# Interface edits in a nanobody designed against a Flavobacteriaceae histidine kinase

The target was a histidine kinase from Flavobacteriaceae, possibly a single domain of it.

Target sequence: MSKHDFESAITKLISLKNSFDVFLKNNASQDSFEKIESDTEFGKAVAEIFNENKDNPNAKNLDFQYKKLIQIANDIQHLKTVNDNTLPDWLEDELEAVFKKIKDLLAILEKELN

Starting nanobody (VHH), numbered sequentially along the chain: QVQLQESGGGLVQAGGSLRLSCAASGNIDSISWTGWYRQAPGKERELVASIFRNGYTAYADSVKGRFTISRDNAKNTVYLQMNSLKPEDTAVYYCAANLAPTSSGQKIFSNEPIYWGQGTQVTVSS

Co-folded model of the target and the binder:
């Protein structure tokens, strides 16, 4: 069935999380946004899991949460375009919740697919 | 596909008010934010106000306290109420919208709107 390496997927998630942390610390600068953009390995891992498990509800939700993560980055960039103020708490909270959900889904999928 | 149509522009005396409307149609459930931009002659287009799907609003410093963005979900319409207008507010005003990324594992990052209206002229005379 699956030969997914969930430990590697978690490592890639941590790398992406670090890229987001840099993005937030640098006030969503274009350079730090490009770092998120260039950190493609977790997105590839999500795509592999989803494409091989399209009927699995947790794989579907993993794909959705990753898309939501990308949308949050876009929303932050848009907000910074309008003004250079501190990010609102709801965006930071949403970002943290999505990362937590992704980590939880990976743990569930590891049990289901191994 | 999303279509955006602005209305409500015109000529107004300094200190006056106008309300712009942006009616949206098509696949509007995928919109993450709607923004109002303006472009004065010889200047770059600038974002002046934005409203997010959850109702959060943000404003450029130049319009804070004078402009209010709002949304009527029943009419799928976003409004820009412009009060205490100044000659420097003279510009073509554009409604614009961004959609959520559609691809897993692919980067589609953009702080630029995907859809634009045609623009409506606002002229503030002294």
């Amino acid at each position: 069935m699956s030969k997914h390496d969930f430990e590697s997927a978690i490592t890639k998630l941590i790398s992406l999380k670090n890229s987001f942390d840099v993005f937030l610390k640098n006030n969503a600068s274009q350079d730090s946004f490009e770092k998120i953009e260039s950190d493609t390995e977790f997105g590839k891992a999500v795509a592999e899991i989803f494409n091989e498990n399209k009927d699995n509800p947790n794989a579907k939700n993993l794909d959705f949460q990753y898309k939501k993560l990308i949308q949050i980055a876009n929303d932050i960039q848009h907000l910074k375009t309008v003004n250079d103020n501190t990010l609102p708490d709801w965006l930071e909270d949403e970002l943290e919740a999505v990362f937590k959900k992704i980590k939880d889904l990976l743990a569930i999928l590891e049990k289901e697919l191994n | 596909q999303v279509q955006l149509q602005e209305s409500g522009g015109g000529l107004v005396q300094a200190g006056g008010s106008l309300r712009l409307s942006c009616a949206a149609s098509g696949n509007i459930d995928s919109i993450s934010w709607t923004g109002w931009y303006r472009q004065a002659p010889g200047k770059e287009r600038e974002l002046v106000a934005s409203i997010f799907r959850n109702g959060y609003t943000a404003y450029a410093d130049s319009v804070k306290g004078r402009f209010t963005i709002s949304r009527d979900n029943a009419k799928n319409t976003v409004y820009l109420q412009m009060n205490s207008l100044k000659p420097e507010d003279t510009a073509v005003y554009y409604c614009a919208a961004n959609l959520a990324p559609t691809s897993s594992g692919q980067k589609i990052f953009s702080n630029e709107p995907i859809y634009w209206g045609q623009g409506t002229q606002v002229t503030v005379s002294s």

All structures and binding outcomes described here came from computation, and none was measured experimentally.

## CDR3 position 108 and CDR2 position 56

In round 1, I108F was predicted to destabilize the complex. Binder I108 had hydrogen-bonded through its backbone to target N74, whereas phenylalanine only grazed target I70 and N74. Binder N111 also lost its hydrogen bond to target T81, suggesting that the larger ring displaced the loop.

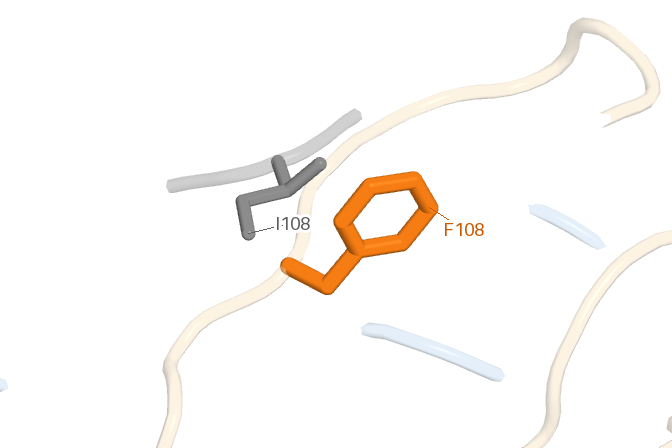
The I108F edit is shown with the old side chain in gray and the new in orange, with no target residue (blue in other close-ups) near enough to draw. Here and below, any dashes link polar atoms that lie close in one sampled model; a bond that most other predictions lack is treated as absent in the text.

Y56H underperformed in silico in round 2. The tyrosine had rested against target P88 and W90, both natural partners for an aromatic ring. The variant could not be placed reliably on the target, so its contacts offered no explanation.

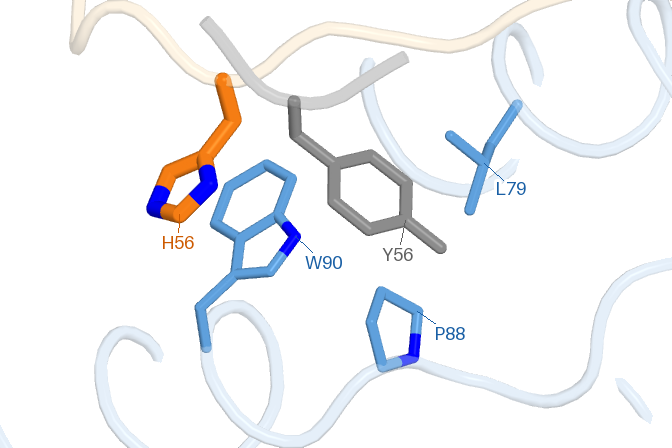
Y56H is shown with target L79, P88 and W90.

Round 3 tested Y56I/L99T, which was expected to reduce affinity. It removed the same aromatic ring and altered a CDR3 residue that had no consistent target contact. Again no dependable binding geometry emerged, and the starting design remained the parent.

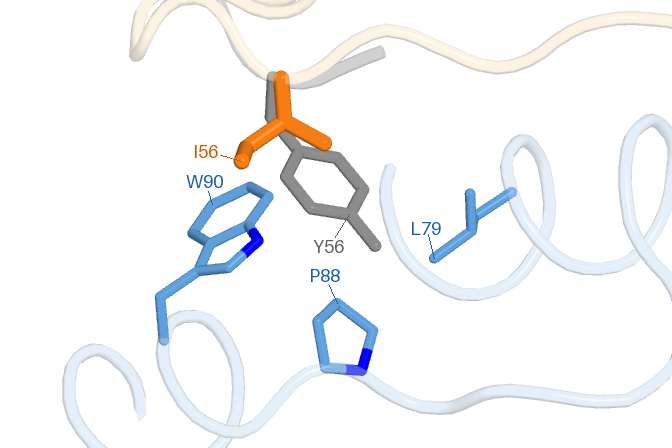
Y56I appears beside target L79, P88 and W90.

## CDR3 along the target helices

In round 4, S104P/G105L was predicted to stabilize the complex and became the parent. Binder S104 had hydrogen-bonded to target D63; proline instead lay against target V46, A47 and Y66. Leucine turned the glycine's marginal contacts into packing with target K44 and A47, while binder F109 gained target F23 and Q77. Covering this largely nonpolar patch probably outweighed the lost hydrogen bond, although neither edit was tested alone.

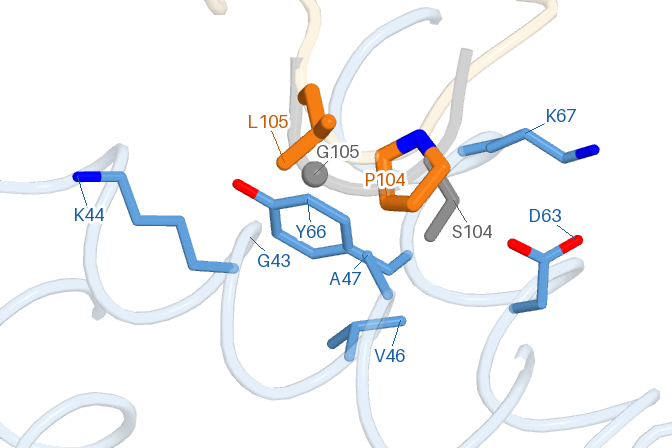
S104P/G105L is shown with target K44, V46, A47, D63 and Y66 among its neighbors.

S103P/N111G, in round 5, underperformed the new parent in silico by a wide margin. Proline lost the serine's faint contacts with target K67 and I70. Glycine exchanged the asparagine's packing on target Q77 and H78 for a backbone hydrogen bond to target N74. Despite gains elsewhere, binder P104 lost target V46 and A47, and binder L105 lost target K44. Changing backbone flexibility at two sites may have pulled the loop off that patch.

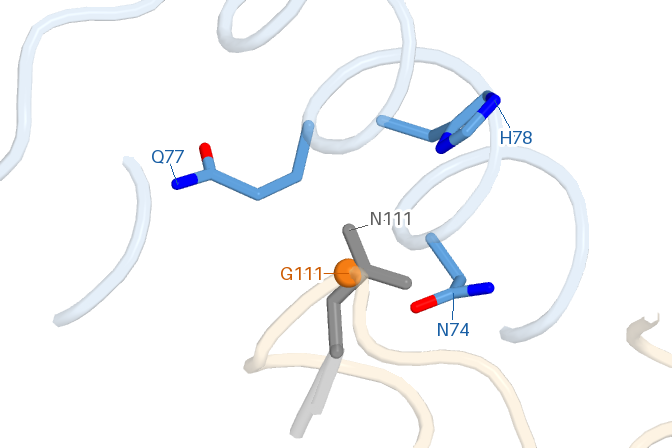
N111G is drawn with target N74, Q77 and H78.

Round 6 introduced F109G, which was expected to enhance affinity and was carried forward. The phenylalanine had contacted target F20, F23, F33, A73 and Q77. Glycine gave up that packing but formed a backbone hydrogen bond to target N74, and binder I108 reached target I36. Binder K107 lost its salt bridge to target E37, and binder N111 its packing on target H78. Although well surrounded, the ring may have kept the loop from settling against the helices.

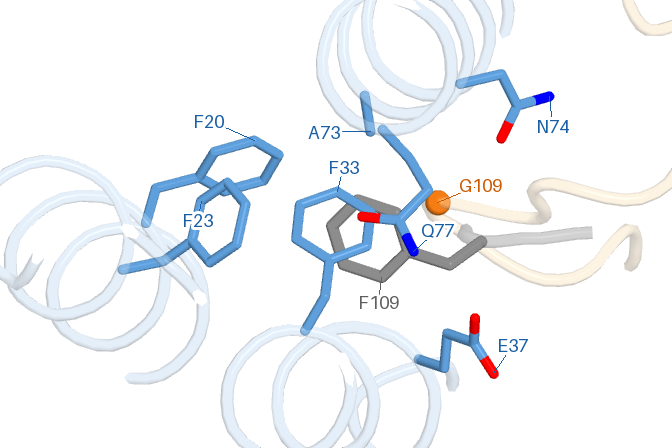
F109G is shown amid target residues including F20, F23, F33, A73, N74 and Q77.

## CDR1 and the start of CDR3

In round 7, S32R/A100P outperformed the parent in silico, and both edits were retained. Binder S32 had packed only against target Q71. Arginine kept that contact, added packing on target D75 and formed salt bridges with target D75 and E94. Binder position 100 barely met target Q71 before or after, while binder N98 gained a hydrogen bond to it and binder P101 lost target K67. Charge pairing was a plausible source of the gain, but stiffening of CDR3 by proline could not be excluded.

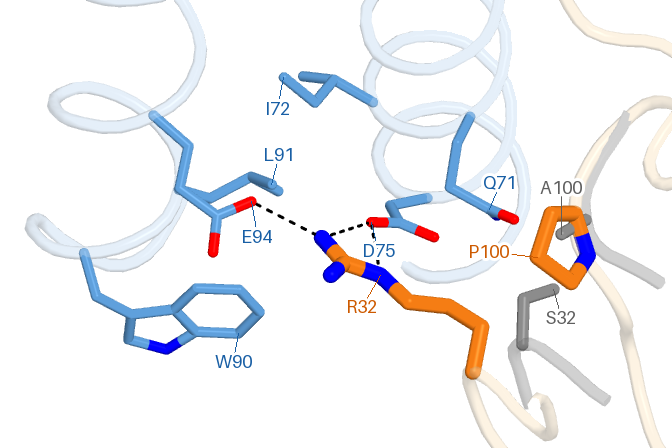
S32R/A100P appears with target Q71, I72, D75, W90, L91 and E94.

## Side chains across CDR2 and CDR3

Q106S left predicted affinity essentially unchanged in round 8 and was not kept. The CDR3 glutamine had only brushed target I70 and N74, and serine brushed I70 alone, so there was apparently little to lose.

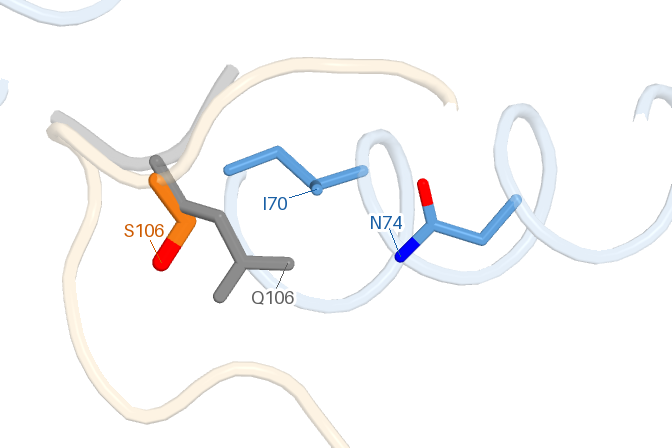
Q106S is shown near target I70 and N74.

In round 9, Y56H/I108V matched the parent in silico without replacing it. Histidine lost the tyrosine's contact with target L79 but kept target P88 and W90, hydrogen-bonding to the latter. Valine shifted the packing of position 108 from target L16, I36 and A73 to target F33 and I70. Because Y56H alone had underperformed in round 2, tolerance of histidine seemed to depend on the rest of the binder.

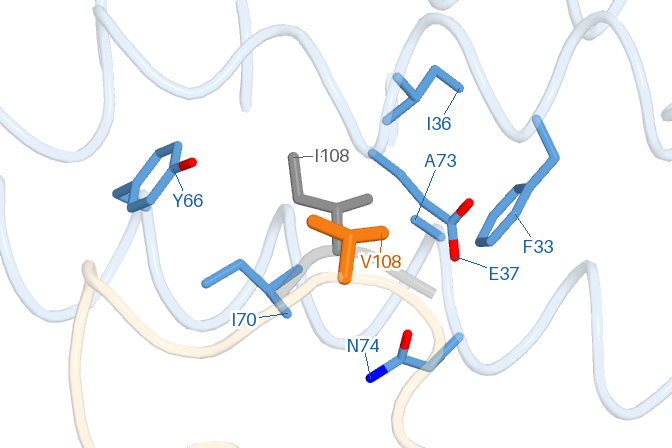
I108V is drawn with nearby target residues including F33, I36, I70 and A73.

N98M, in round 10, had no clear effect on predicted stability and was set aside. Methionine replaced the asparagine's hydrogen bond to target Q71 with packing on target N74. Binder Q106 gained target I70, while binder G109 lost its backbone bond to target N74. The new packing may have roughly offset the lost polar contacts.

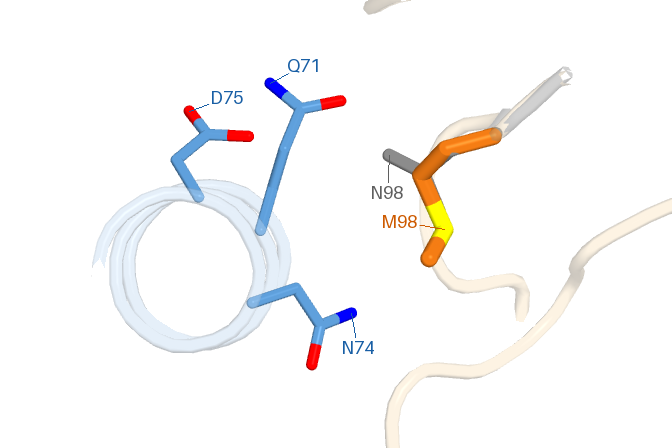
N98M appears alongside target Q71, N74 and D75.

Round 11 tested A58V, which was expected to leave affinity about the same and was not adopted. Valine packed against target L79 and V82, which the CDR2 alanine had scarcely reached. However, binder Y56 lost target L79, so the neighbors seemed to compete for the same surface.

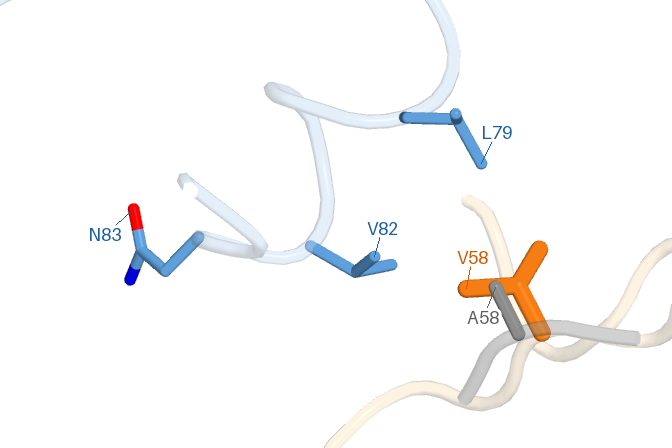
A58V is shown with target L79, V82 and N83.

In round 12, Y56K/P104M was predicted to destabilize the complex. Lysine retained target W90 but lost target L79 and P88. Methionine kept the proline's partners and added target F50, D63 and K67. The broader contact may not have repaid the loss of the aromatic ring, the proline's rigidity, or both.

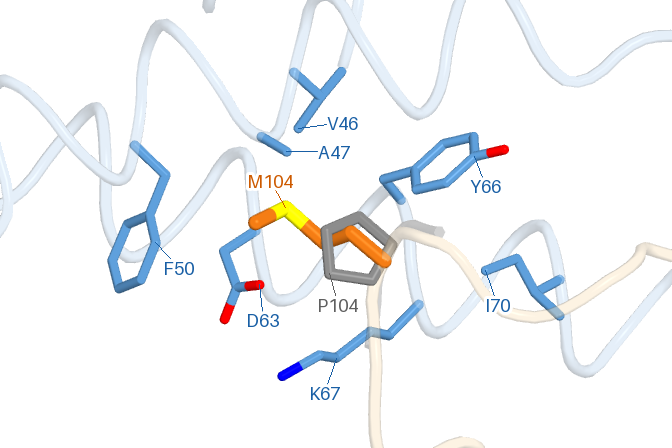
P104M is shown among target V46, A47, F50, D63, Y66, K67 and I70.

Y59M/E112M performed on a par with the parent in silico in round 13 and was not retained. The hydrogen bond from binder position 59 to target N83 survived, consistent with its use of the backbone. Binder E112 had hardly touched target N74, whereas M112 packed on target I70, Q71 and N74. The contacts did not explain why this extra packing brought no benefit.

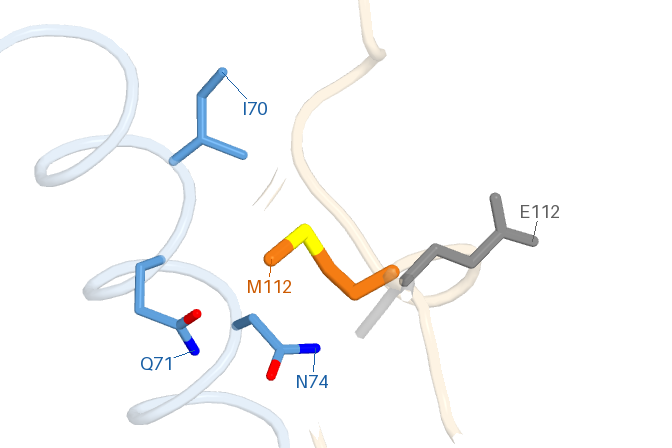
E112M is drawn beside target I70, Q71 and N74.

## CDR1 position 32 and the length of CDR3

In round 14, R32Y/G109M was expected to reduce affinity sharply. Tyrosine still contacted target Q71 but could not replace the arginine's salt bridges to target D75 and E94. Methionine lost the glycine's backbone bond to target N74 and only skimmed that residue and target F33. Binder P101 also lost target Q71. Interactions acquired in rounds 6 and 7 thus disappeared together, and the cost could not be divided between the edits.

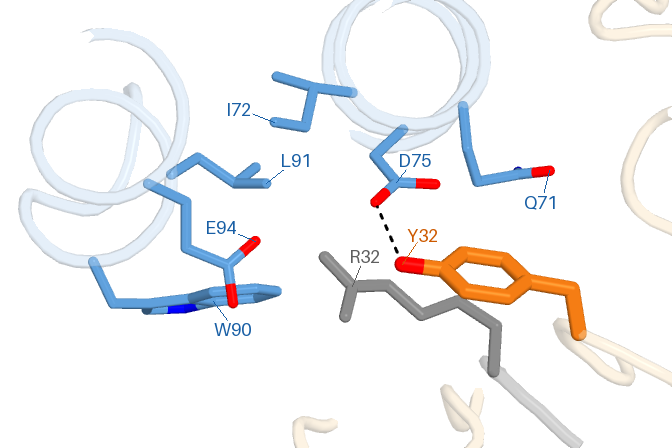
R32Y is shown with surrounding target residues including Q71, D75 and E94.

P101T underperformed in silico in round 15. Proline had packed against target I70 and Q71; threonine kept the first contact and replaced the second with a backbone hydrogen bond. Binder K107 regained its salt bridge to target E37, and binder N111 its contact with target H78. Proline's packing or its restraint of the loop apparently mattered more than these additions.

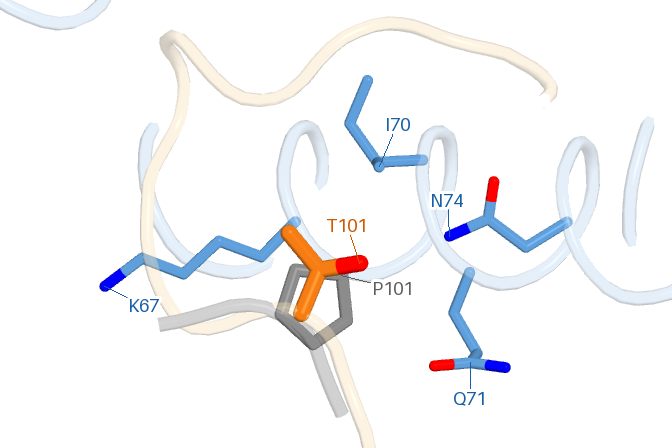
P101T appears with target K67, I70, Q71 and N74.

Round 16 combined two edits, S103N/L105R, and a less stable complex was predicted. Binder position 103 remained peripheral, near target K67. Arginine made no persistent contact where leucine had packed on target K44 and A47, and binder P104 shifted from target V46, A47 and Y66 to target F50 and D63. A positive charge beside target K44 may have driven this segment away, although the edit was not isolated.

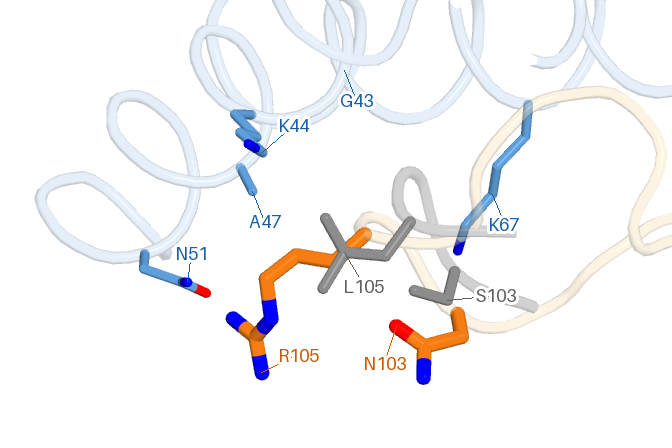
S103N/L105R is shown with target G43, K44, A47, N51 and K67.

Reduced affinity was also expected for L99Y/S110R in round 17. Tyrosine lost the leucine's slight contact with target Q71. Arginine formed a salt bridge with target E37, but the backbone hydrogen bond from binder S110 to target N74 disappeared. As in round 15, pairing with target E37 did not appear to make up for changes elsewhere.

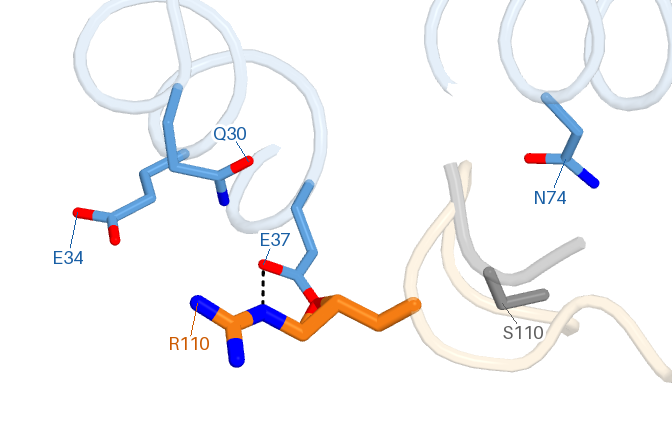
S110R is drawn with target Q30, E34, E37 and N74.

In round 18, T102I was neutral in silico and the parent was kept. Threonine had lain at the edge of contact with target K67, and isoleucine formed a backbone hydrogen bond to it. The new side chain found no packing partner, which may explain the lack of benefit.

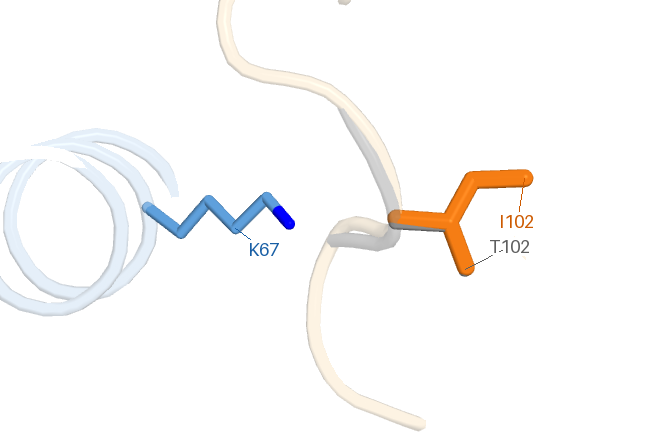
T102I appears next to target K67.

N98Y/G109R was predicted to destabilize the complex in round 19. Like methionine in round 10, tyrosine traded the hydrogen bond to target Q71 for packing on target N74. Arginine preserved the backbone bond to target N74, while binder I108 gained target I70 and binder P101 lost target Q71. Two bulky residues around target N74 may have crowded the loop.

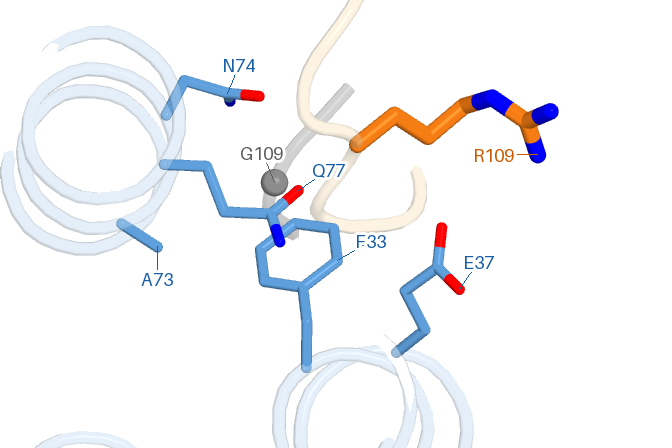
G109R is shown with target F33, E37, A73, N74 and Q77.

## The assembled interface

The best design was the parent established in round 7, carrying S32R/A100P/S104P/G105L/F109G. It far outperformed the starting nanobody in silico, and its interface was modelled with confidence.

Final sequence: QVQLQESGGGLVQAGGSLRLSCAASGNIDSIRWTGWYRQAPGKERELVASIFRNGYTAYADSVKGRFTISRDNAKNTVYLQMNSLKPEDTAVYYCAANLPPTSPLQKIGSNEPIYWGQGTQVTVSS

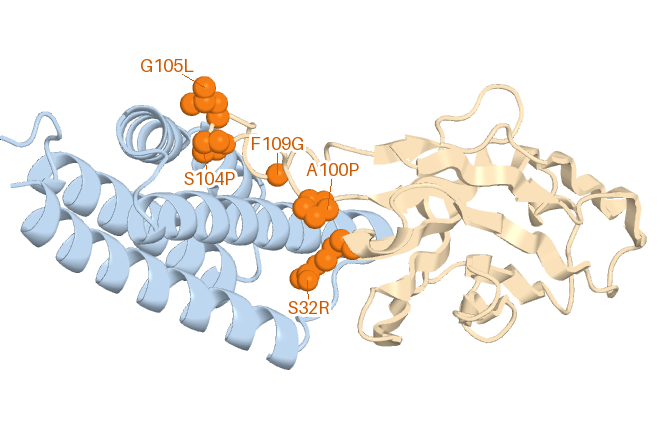
The whole final complex is shown with the target in pale blue, the binder in pale orange and the side chains that differ from the start as orange spheres.

The predictions favored a positive side chain at binder position 32, where arginine paired with target D75 and E94, although it was introduced only together with P100. Nearby, binder W33, L47, S50 and F52 surrounded target H78, and binder N54 met target W90; none of these was varied. Binder position 56 was best served by an aromatic ring against target P88 and W90, with histidine tolerated in only one background.

In CDR3, the predictions favored proline at 101 against target I70 and Q71, and nonpolar P104 and L105 on the patch around target A47. They also favored a branched aliphatic residue at 108 and glycine at 109, with the backbone of binder residues 109 to 111 hydrogen-bonding to target N74. Binder positions 58, 59, 102, 106 and 112 accepted the substitutions tried without gain.

The predictions argued against bulk at binder position 109, phenylalanine at 108 and replacement of P101. Paired edits also cautioned against a positive charge at 56, 105 or 110, and against combining proline at 103 with glycine at 111. Added contacts alone were a poor guide, particularly when an edit disturbed existing packing or the backbone bonds to target N74.